Mutating an antibody Fv against a DUF1508 domain-containing protein

The starting design is an antibody Fv whose heavy and light chains sit across a helix of its target, a DUF1508 domain-containing protein. All structures and changes in binding described here are computed, and none has been checked by measurement.

Target sequence: MSAQWTWTYLDADGKPMSGGALVTSGFPSQSEAESWLGEEWRDLADAGVDSVTLHHEDAVVYGPMSLRPAQ

Starting design: VH: QVQLVQSGAEVKKPGASVKVSCKASGYTITDHLMNWMRQAPGQGLEWMGWIVWAAPARTYADKFQGRVTFTLDTSISTAYMELSRLRSDDTAVYYCAREGFIGSGYIYVLDIWGQGTLVTVSS VL: DVVMTQSPLSLPVTLGQPASISCRSSQSLVGSNGNTYLHWYLQKPGQSPQLLIYLVSNRASGVPDRFSGSGSGTDFTLKISRVEAEDVGVYYCMQNLVGPLTFGQGTKLEIK

Computed backbone of the complex, before any changes:
Amino acid sequence: MSAQWTWTYLDADGKPMSGGALVTSGFPSQSEAESWLGEEWRDLADAGVDSVTLHHEDAVVYGPMSLRPAQ
Amino acid sequence: QVQLVQSGAEVKKPGASVKVSCKASGYTITDHLMNWMRQAPGQGLEWMGWIVWAAPARTYADKFQGRVTFTLDTSISTAYMELSRLRSDDTAVYYCAREGFIGSGYIYVLDIWGQGTLVTVSS
Amino acid sequence: DVVMTQSPLSLPVTLGQPASISCRSSQSLVGSNGNTYLHWYLQKPGQSPQLLIYLVSNRASGVPDRFSGSGSGTDFTLKISRVEAEDVGVYYCMQNLVGPLTFGQGTKLEIK
Repeated sequence: MSAQWTWTYLDADGKPMSGGALVTSGFPSQSEAESWLGEEWRDLADAGVDSVTLHHEDAVVYGPMSLRPAQ
Repeated sequence: QVQLVQSGAEVKKPGASVKVSCKASGYTITDHLMNWMRQAPGQGLEWMGWIVWAAPARTYADKFQGRVTFTLDTSISTAYMELSRLRSDDTAVYYCAREGFIGSGYIYVLDIWGQGTLVTVSS
Repeated sequence: DVVMTQSPLSLPVTLGQPASISCRSSQSLVGSNGNTYLHWYLQKPGQSPQLLIYLVSNRASGVPDRFSGSGSGTDFTLKISRVEAEDVGVYYCMQNLVGPLTFGQGTKLEIK
């Protein structure tokens, strides 16, 4: 079985966030992890998430990636 | 009905920039990833990257880093791809495609594609 | 990056005859849920690509049952049981298990 993709979250102060509705369970593909972000980014931002980082197993794929609109 | 309509063909000189638009209708563009691909004449498809919305550059394929920018204008449901410092080998048809949900709720794939925009780079 | 290799690259076929296209990936496309993230697209002349088969063997909506996909892990096949004139175009395999998204080189199907 292939490894999983997971998100981690930072608040506006750069501090890790967890718990509540923040999904930390793995996705079976990178495409599904990324598509989920496309659907949920507004709810994450409303909950105080400032940026997200994508992991594949223990490795960072990319991030932190800001959820704030370009200004 | 869901569709992506792209801006018209462009002819550019080397060193210029081009900005291709992709207007969505029938869905909220910010609810899906927008992918960009290109296809050089007589060649296959090449992925350029994706955007959730006006997010930073970590969504670009390595070969386009530093030359490509993806943006969104949500007020008019339009995604943009801008490619700078054009070269003759950037001549291609450029496609936008959303990553959407397919089947009985189990998979995301590139389900809706724009009609393509031919960009010709010649001196 | 996952390299997708198609064969043949050119496929002339007589109307009504079967056609077969091979795709091989440089690594397994099996996700942790057991799904295999291999898809097929058809680009008809002058058109954008359209989804044909997803997850190896599932036909997209509106795709005739003369199209079938099979394979496992790294080795995949698209078959057309009886080629019709409307099947002309370039067929691509694509994977979305691991970024970047990668496509095969394409197989151009023509009626001879």

Numbering runs sequentially along each chain. Heavy Leu33, Trp50 and Tyr108 meet the acidic stretch of the target helix around Glu32, Glu34 and Glu39, while heavy Val52 and Trp53 rest against target Trp41. The light chain covers the start of the helix, with its Leu97 and Val98 against nearby target Trp5. This design is the first lead, and mutations carry forward only when a design replaces the current lead.

Problem: Would heavy Tyr108Val be a step backward?

Solution: No, it is a predicted step forward and becomes the current lead. Valine keeps tyrosine's packing against target Glu32 and Ser35 but gives up the hydrogen bond and packing with Glu39, which heavy Phe101 now touches. A smaller side chain may let this loop settle better against the helix.

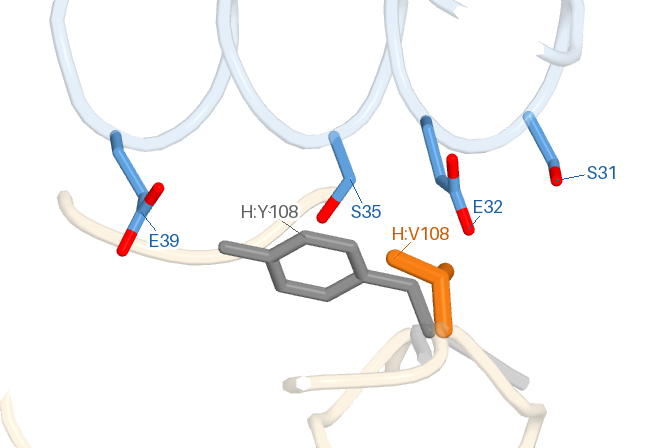
Heavy Tyr108Val is shown with the old side chain gray, the new one orange, and target Ser31, Glu32, Ser35 and Glu39 blue. These views use one predicted model apiece and draw its polar contacts as dashes; the text goes by what most predictions agree on, which may be fewer bonds.

Problem: Does binding get worse or better with heavy Phe101Arg?

Solution: Better, by prediction, making this the current lead. Where phenylalanine only leaned on target Glu39, arginine forms salt bridges with Glu32 and Glu39, so positive charge seems to suit this acidic patch. Heavy Asp31 also gains a salt bridge to target Arg42.

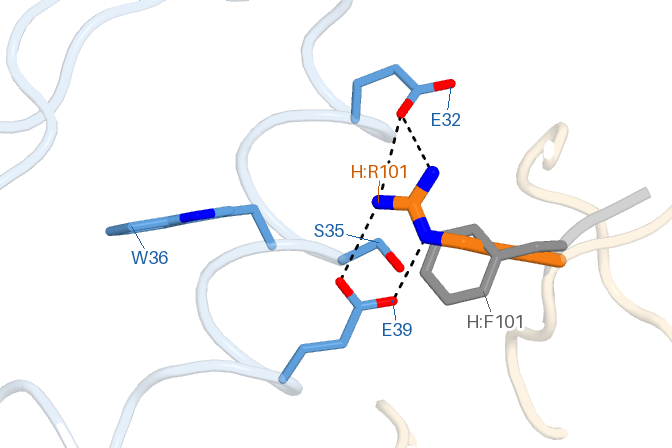
Heavy Phe101Arg is shown with target Glu32, Ser35, Trp36 and Glu39.

Problem: Is binding up, down or flat after heavy Arg58Glu/Arg101Glu?

Solution: Sharply down, as computed. Heavy Arg58 only grazed target Met65, whereas heavy Arg101 paired with target Glu32 and Glu39. Repulsion between glutamates is a plausible cause, but the variant cannot be placed reliably and neither mutation is isolated.

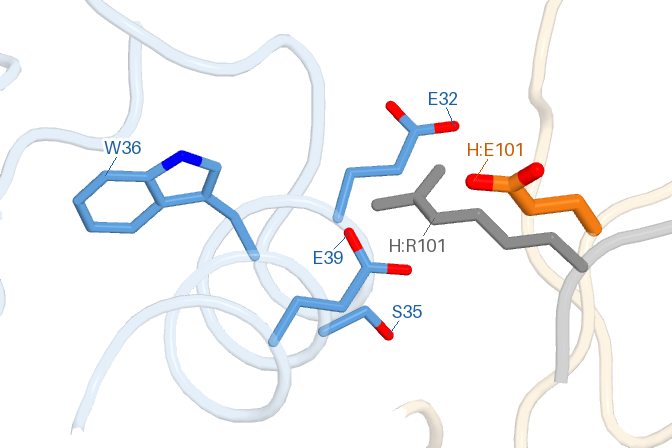
Heavy Arg101Glu is shown with target Glu32, Ser35, Trp36 and Glu39.

Problem: Would heavy Thr30Arg/Asp31Lys set the binder back?

Solution: No, the prediction is more like standing still, and the current lead stays. Heavy Arg30 keeps the backbone hydrogen bond to target Trp41 but brings like charge near Arg42. Heavy Lys31 trades the salt bridge to target Arg42 for packing on Glu39. The links to Arg42 appear dispensable, or new contacts offset their loss.

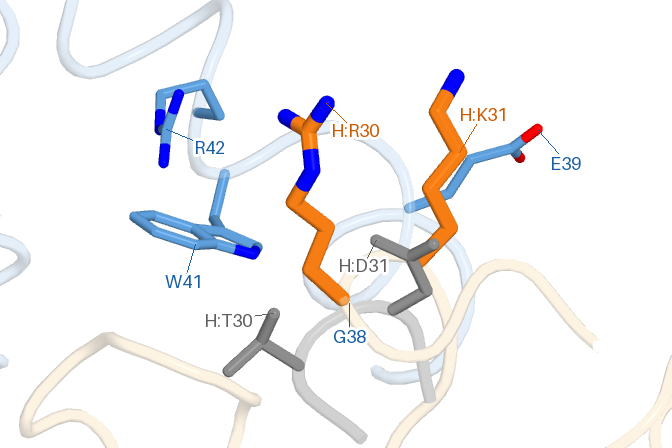
Heavy Thr30Arg/Asp31Lys is shown with target Gly38, Glu39, Trp41 and Arg42.

Problem: Is binding worse or better with heavy Thr30Tyr?

Solution: Most likely neither, by prediction, so threonine stays. Tyrosine packs against target Arg42 in place of hydrogen bonds to Trp41 and Arg42, again suggesting a tolerant position.

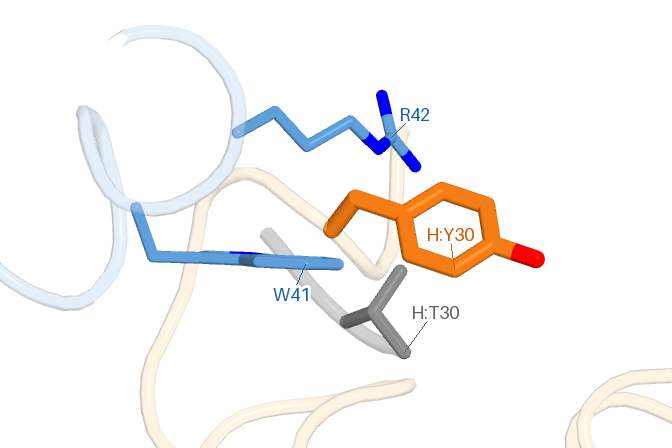
Heavy Thr30Tyr is shown with target Trp41 and Arg42.

Problem: Up, down or flat: binding after heavy Arg101Tyr/light Leu97Tyr?

Solution: Predicted binding goes down. Heavy Tyr101 hydrogen-bonds to target Ser35 and Glu39 but cannot form arginine's salt bridges. Light Tyr97 still meets target Ser29 and Gln30 but loses Trp5. The missing charge may matter, though this design cannot separate the mutations.

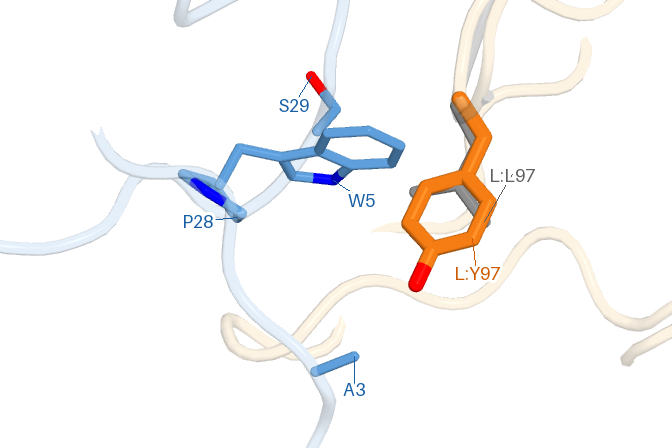
Light Leu97Tyr is shown with target Ala3, Trp5, Pro28 and Ser29.

Problem: Would heavy Ala55Gly/light Gly31Leu be a step backward?

Solution: Yes, predicted binding worsens greatly. Heavy Ala55 only brushed target Arg68, Pro69 and Ala70, as light Gly31 did target Pro28. No dependable model of the new complex emerges, so a loosened heavy loop or crowding by leucine remains conjecture.

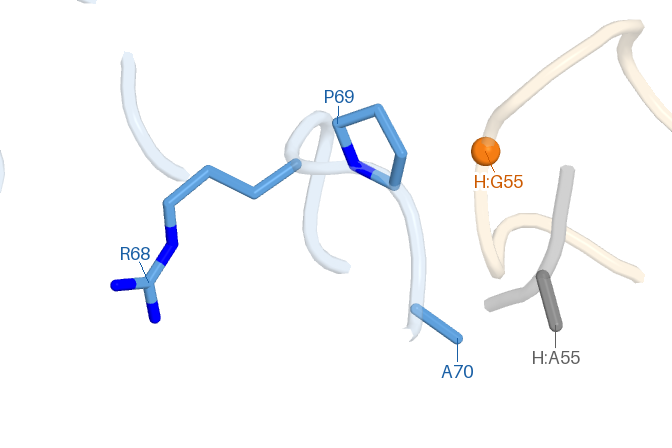
Heavy Ala55Gly is laid onto the earlier design's pose beside target Arg68, Pro69 and Ala70.

Problem: Does light Gly31Leu/Leu97Tyr make binding worse or better?

Solution: Far worse, by prediction. Light Gly31 lay at the edge of target Pro28, and light Leu97 against target Trp5 and Ser29, but where their replacements sit is uncertain. Sharing light Gly31Leu with the previous design casts suspicion on that mutation without isolating it.

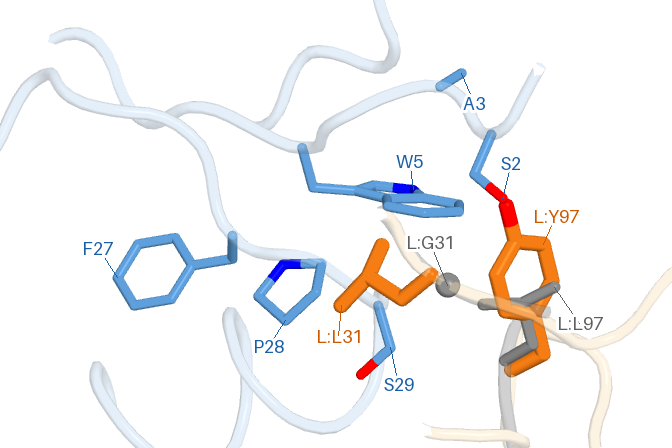
Light Gly31Leu/Leu97Tyr is laid onto the earlier design's pose beside target Trp5, Phe27, Pro28 and Ser29.

Problem: Is binding up, down or flat after heavy Val108Trp?

Solution: Far down, as modelled. Tryptophan keeps valine's contacts with target Glu32 and Ser35 and adds packing and a hydrogen bond with Glu39, much like the original tyrosine. Both aromatics fare worse than valine, suggesting that bulk here costs more than extra contacts return.

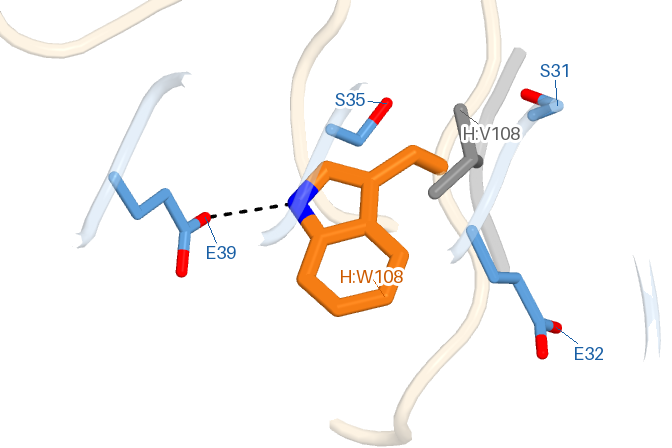
Heavy Val108Trp is shown with target Ser31, Glu32, Ser35 and Glu39.

Problem: Would heavy Thr28Val/light Leu97Tyr set the binder back?

Solution: No, predicted binding improves, and both mutations enter the current lead. Heavy Val28 just reaches target Arg42, where threonine had no lasting contact. Light Tyr97 keeps leucine's packing on target Trp5 and Ser29 and its backbone hydrogen bond with Gln30. Such similar contacts do not explain the gain.

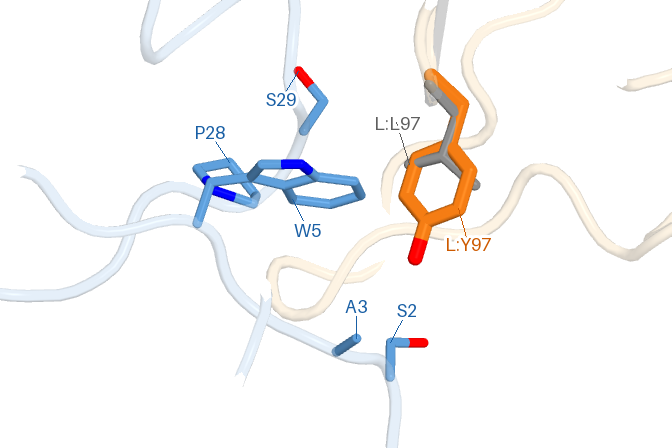
Light Leu97Tyr is shown with target Ser2, Ala3, Trp5, Pro28 and Ser29.

Problem: Does binding get worse or better with heavy Pro56Thr/Arg101Phe?

Solution: It is expected to be much worse. Heavy residue 56 shifts from target Ser66 to Ala70, and heavy Phe101 touches target Glu39 without the salt bridges to it and Glu32. This fits the earlier preference for arginine, although losing proline's rigidity may contribute.

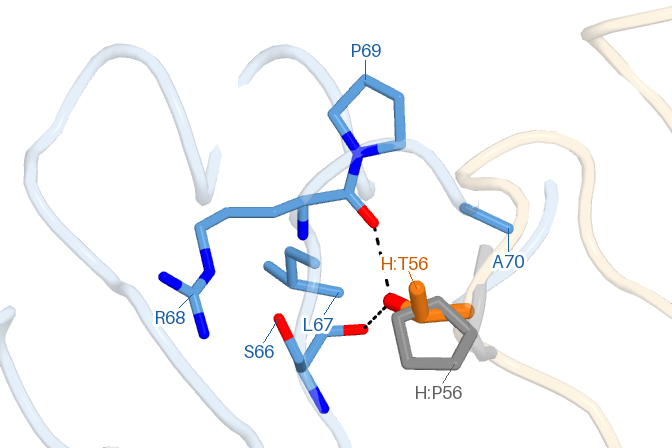
Heavy Pro56Thr is shown with the target loop from Ser66 to Ala70.

Problem: Up, down or flat: binding after heavy Ala54Val/light Gly31Thr?

Solution: Steeply down, by prediction. Heavy Val54 skims target Pro69 and Ala70, where alanine had no stable contact. Light Thr31 presses on target Pro28, which glycine only brushed, while light Asn33 loses Pro28 and light Ser32 loses its packing on target Gln4. Threonine may displace its neighbours, but valine could share the blame.

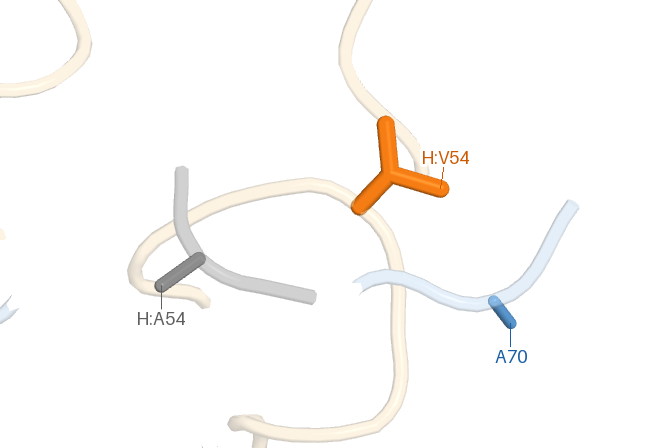
Heavy Ala54Val is shown near target Ala70, with the old binder laid onto the new pose.

Problem: Would light Val98Ile/Leu101Arg be a step backward?

Solution: No, it is a computed step forward and becomes the current lead. Light Ile98 rests on target Trp5 as valine did. Light Leu101 had no settled contact, whereas arginine reaches target Ser31 and forms a salt bridge with Glu34. Pairing with another helix glutamate plausibly helps, though the mutations arrive together.

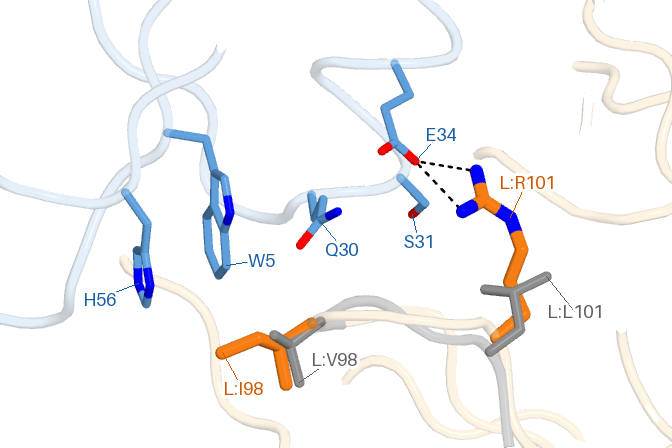
Light Val98Ile/Leu101Arg is shown with target Trp5, Gln30, Ser31, Glu34 and His56.

Problem: Is binding worse or better with light Gly31Arg?

Solution: Far worse, as computed. Glycine sat just within reach of target Ser2 and Pro28, and with arginine the Fv finds no reliable placement. This lone mutation, alongside the leucine and threonine designs, suggests that the loop needs glycine's small size or backbone freedom.

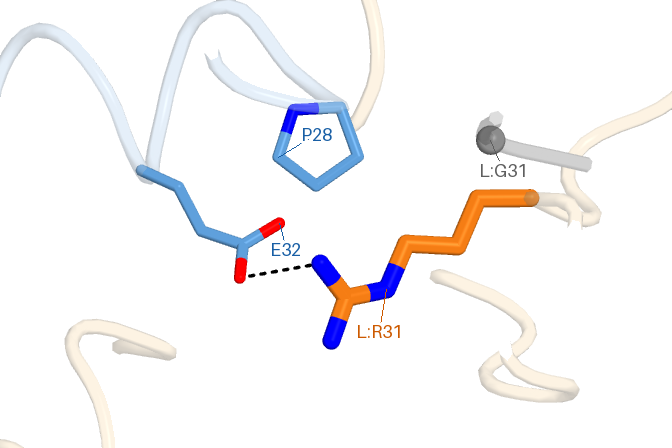
Light Gly31Arg is shown with target Pro28 and Glu32.

Problem: Is binding up, down or flat after light Asn96Ser/Tyr97Ser?

Solution: Predicted binding falls a long way. Light Ser96 still hydrogen-bonds to target Ser31, and light Ser97 to the backbone of target Gln30, but their packing on target Ser31, Trp5 and Ser29 disappears. Light Ser32 also lets go of target Gln4. Hydrogen bonds apparently cannot replace the surface the larger side chains covered.

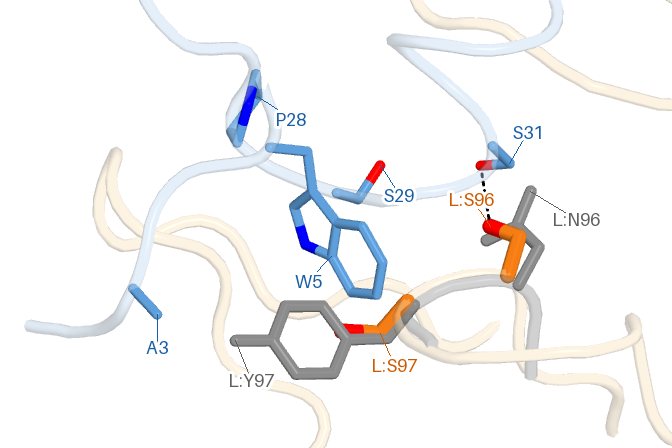
Light Asn96Ser/Tyr97Ser is shown with target Trp5, Pro28, Ser29 and Ser31.

Problem: Would light Arg101Ala set the binder back?

Solution: Yes, modelled binding worsens. Alanine loses both the packing on target Ser31 and the salt bridge with Glu34. Made alone, this mutation supports a contribution from the arginine itself.

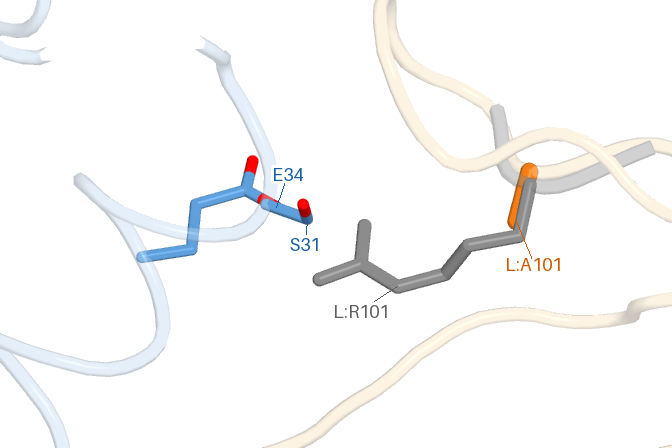
Light Arg101Ala is shown with target Ser31 and Glu34.

The best design overall carries heavy Thr28Val/Phe101Arg/Tyr108Val and light Leu97Tyr/Val98Ile/Leu101Arg. Its interface is modelled with confidence, and it is predicted to bind far better than the start.

Final design: VH: QVQLVQSGAEVKKPGASVKVSCKASGYVITDHLMNWMRQAPGQGLEWMGWIVWAAPARTYADKFQGRVTFTLDTSISTAYMELSRLRSDDTAVYYCAREGRIGSGYIVVLDIWGQGTLVTVSS VL: DVVMTQSPLSLPVTLGQPASISCRSSQSLVGSNGNTYLHWYLQKPGQSPQLLIYLVSNRASGVPDRFSGSGSGTDFTLKISRVEAEDVGVYYCMQNYIGPRTFGQGTKLEIK

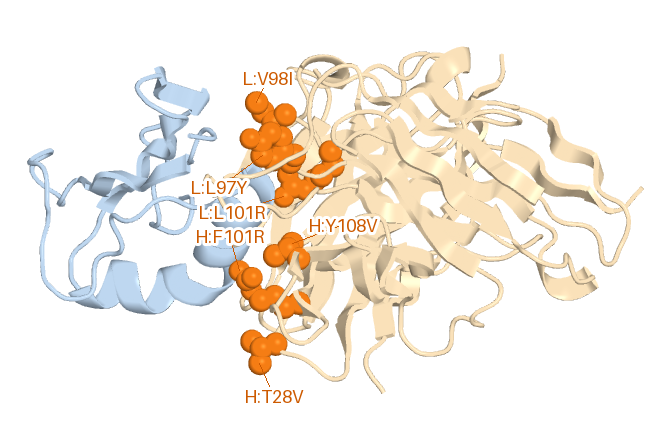
The whole final complex is shown with the target pale blue, the binder pale orange, and side chains that differ from the start as orange spheres.

The predictions favor positive charge placed where it can pair with the target's acidic helix: heavy Arg101 at target Glu39, and light Arg101 at target Glu34. They favor compact valine at heavy 108, against target Ser35, and enough bulk at light 96 to 98 to cover target Ser31, Ser29 and Trp5, supplied here by asparagine, tyrosine and isoleucine. Heavy Leu33, Trp50 and Val52 add packing along the helix, though they are never varied, while heavy 30 tolerates quite different side chains.

The predictions argue against large aromatics at heavy 108, giving up either arginine, shrinking light 96 and 97 together, and replacing light Gly31, which seems to matter despite hardly touching the target.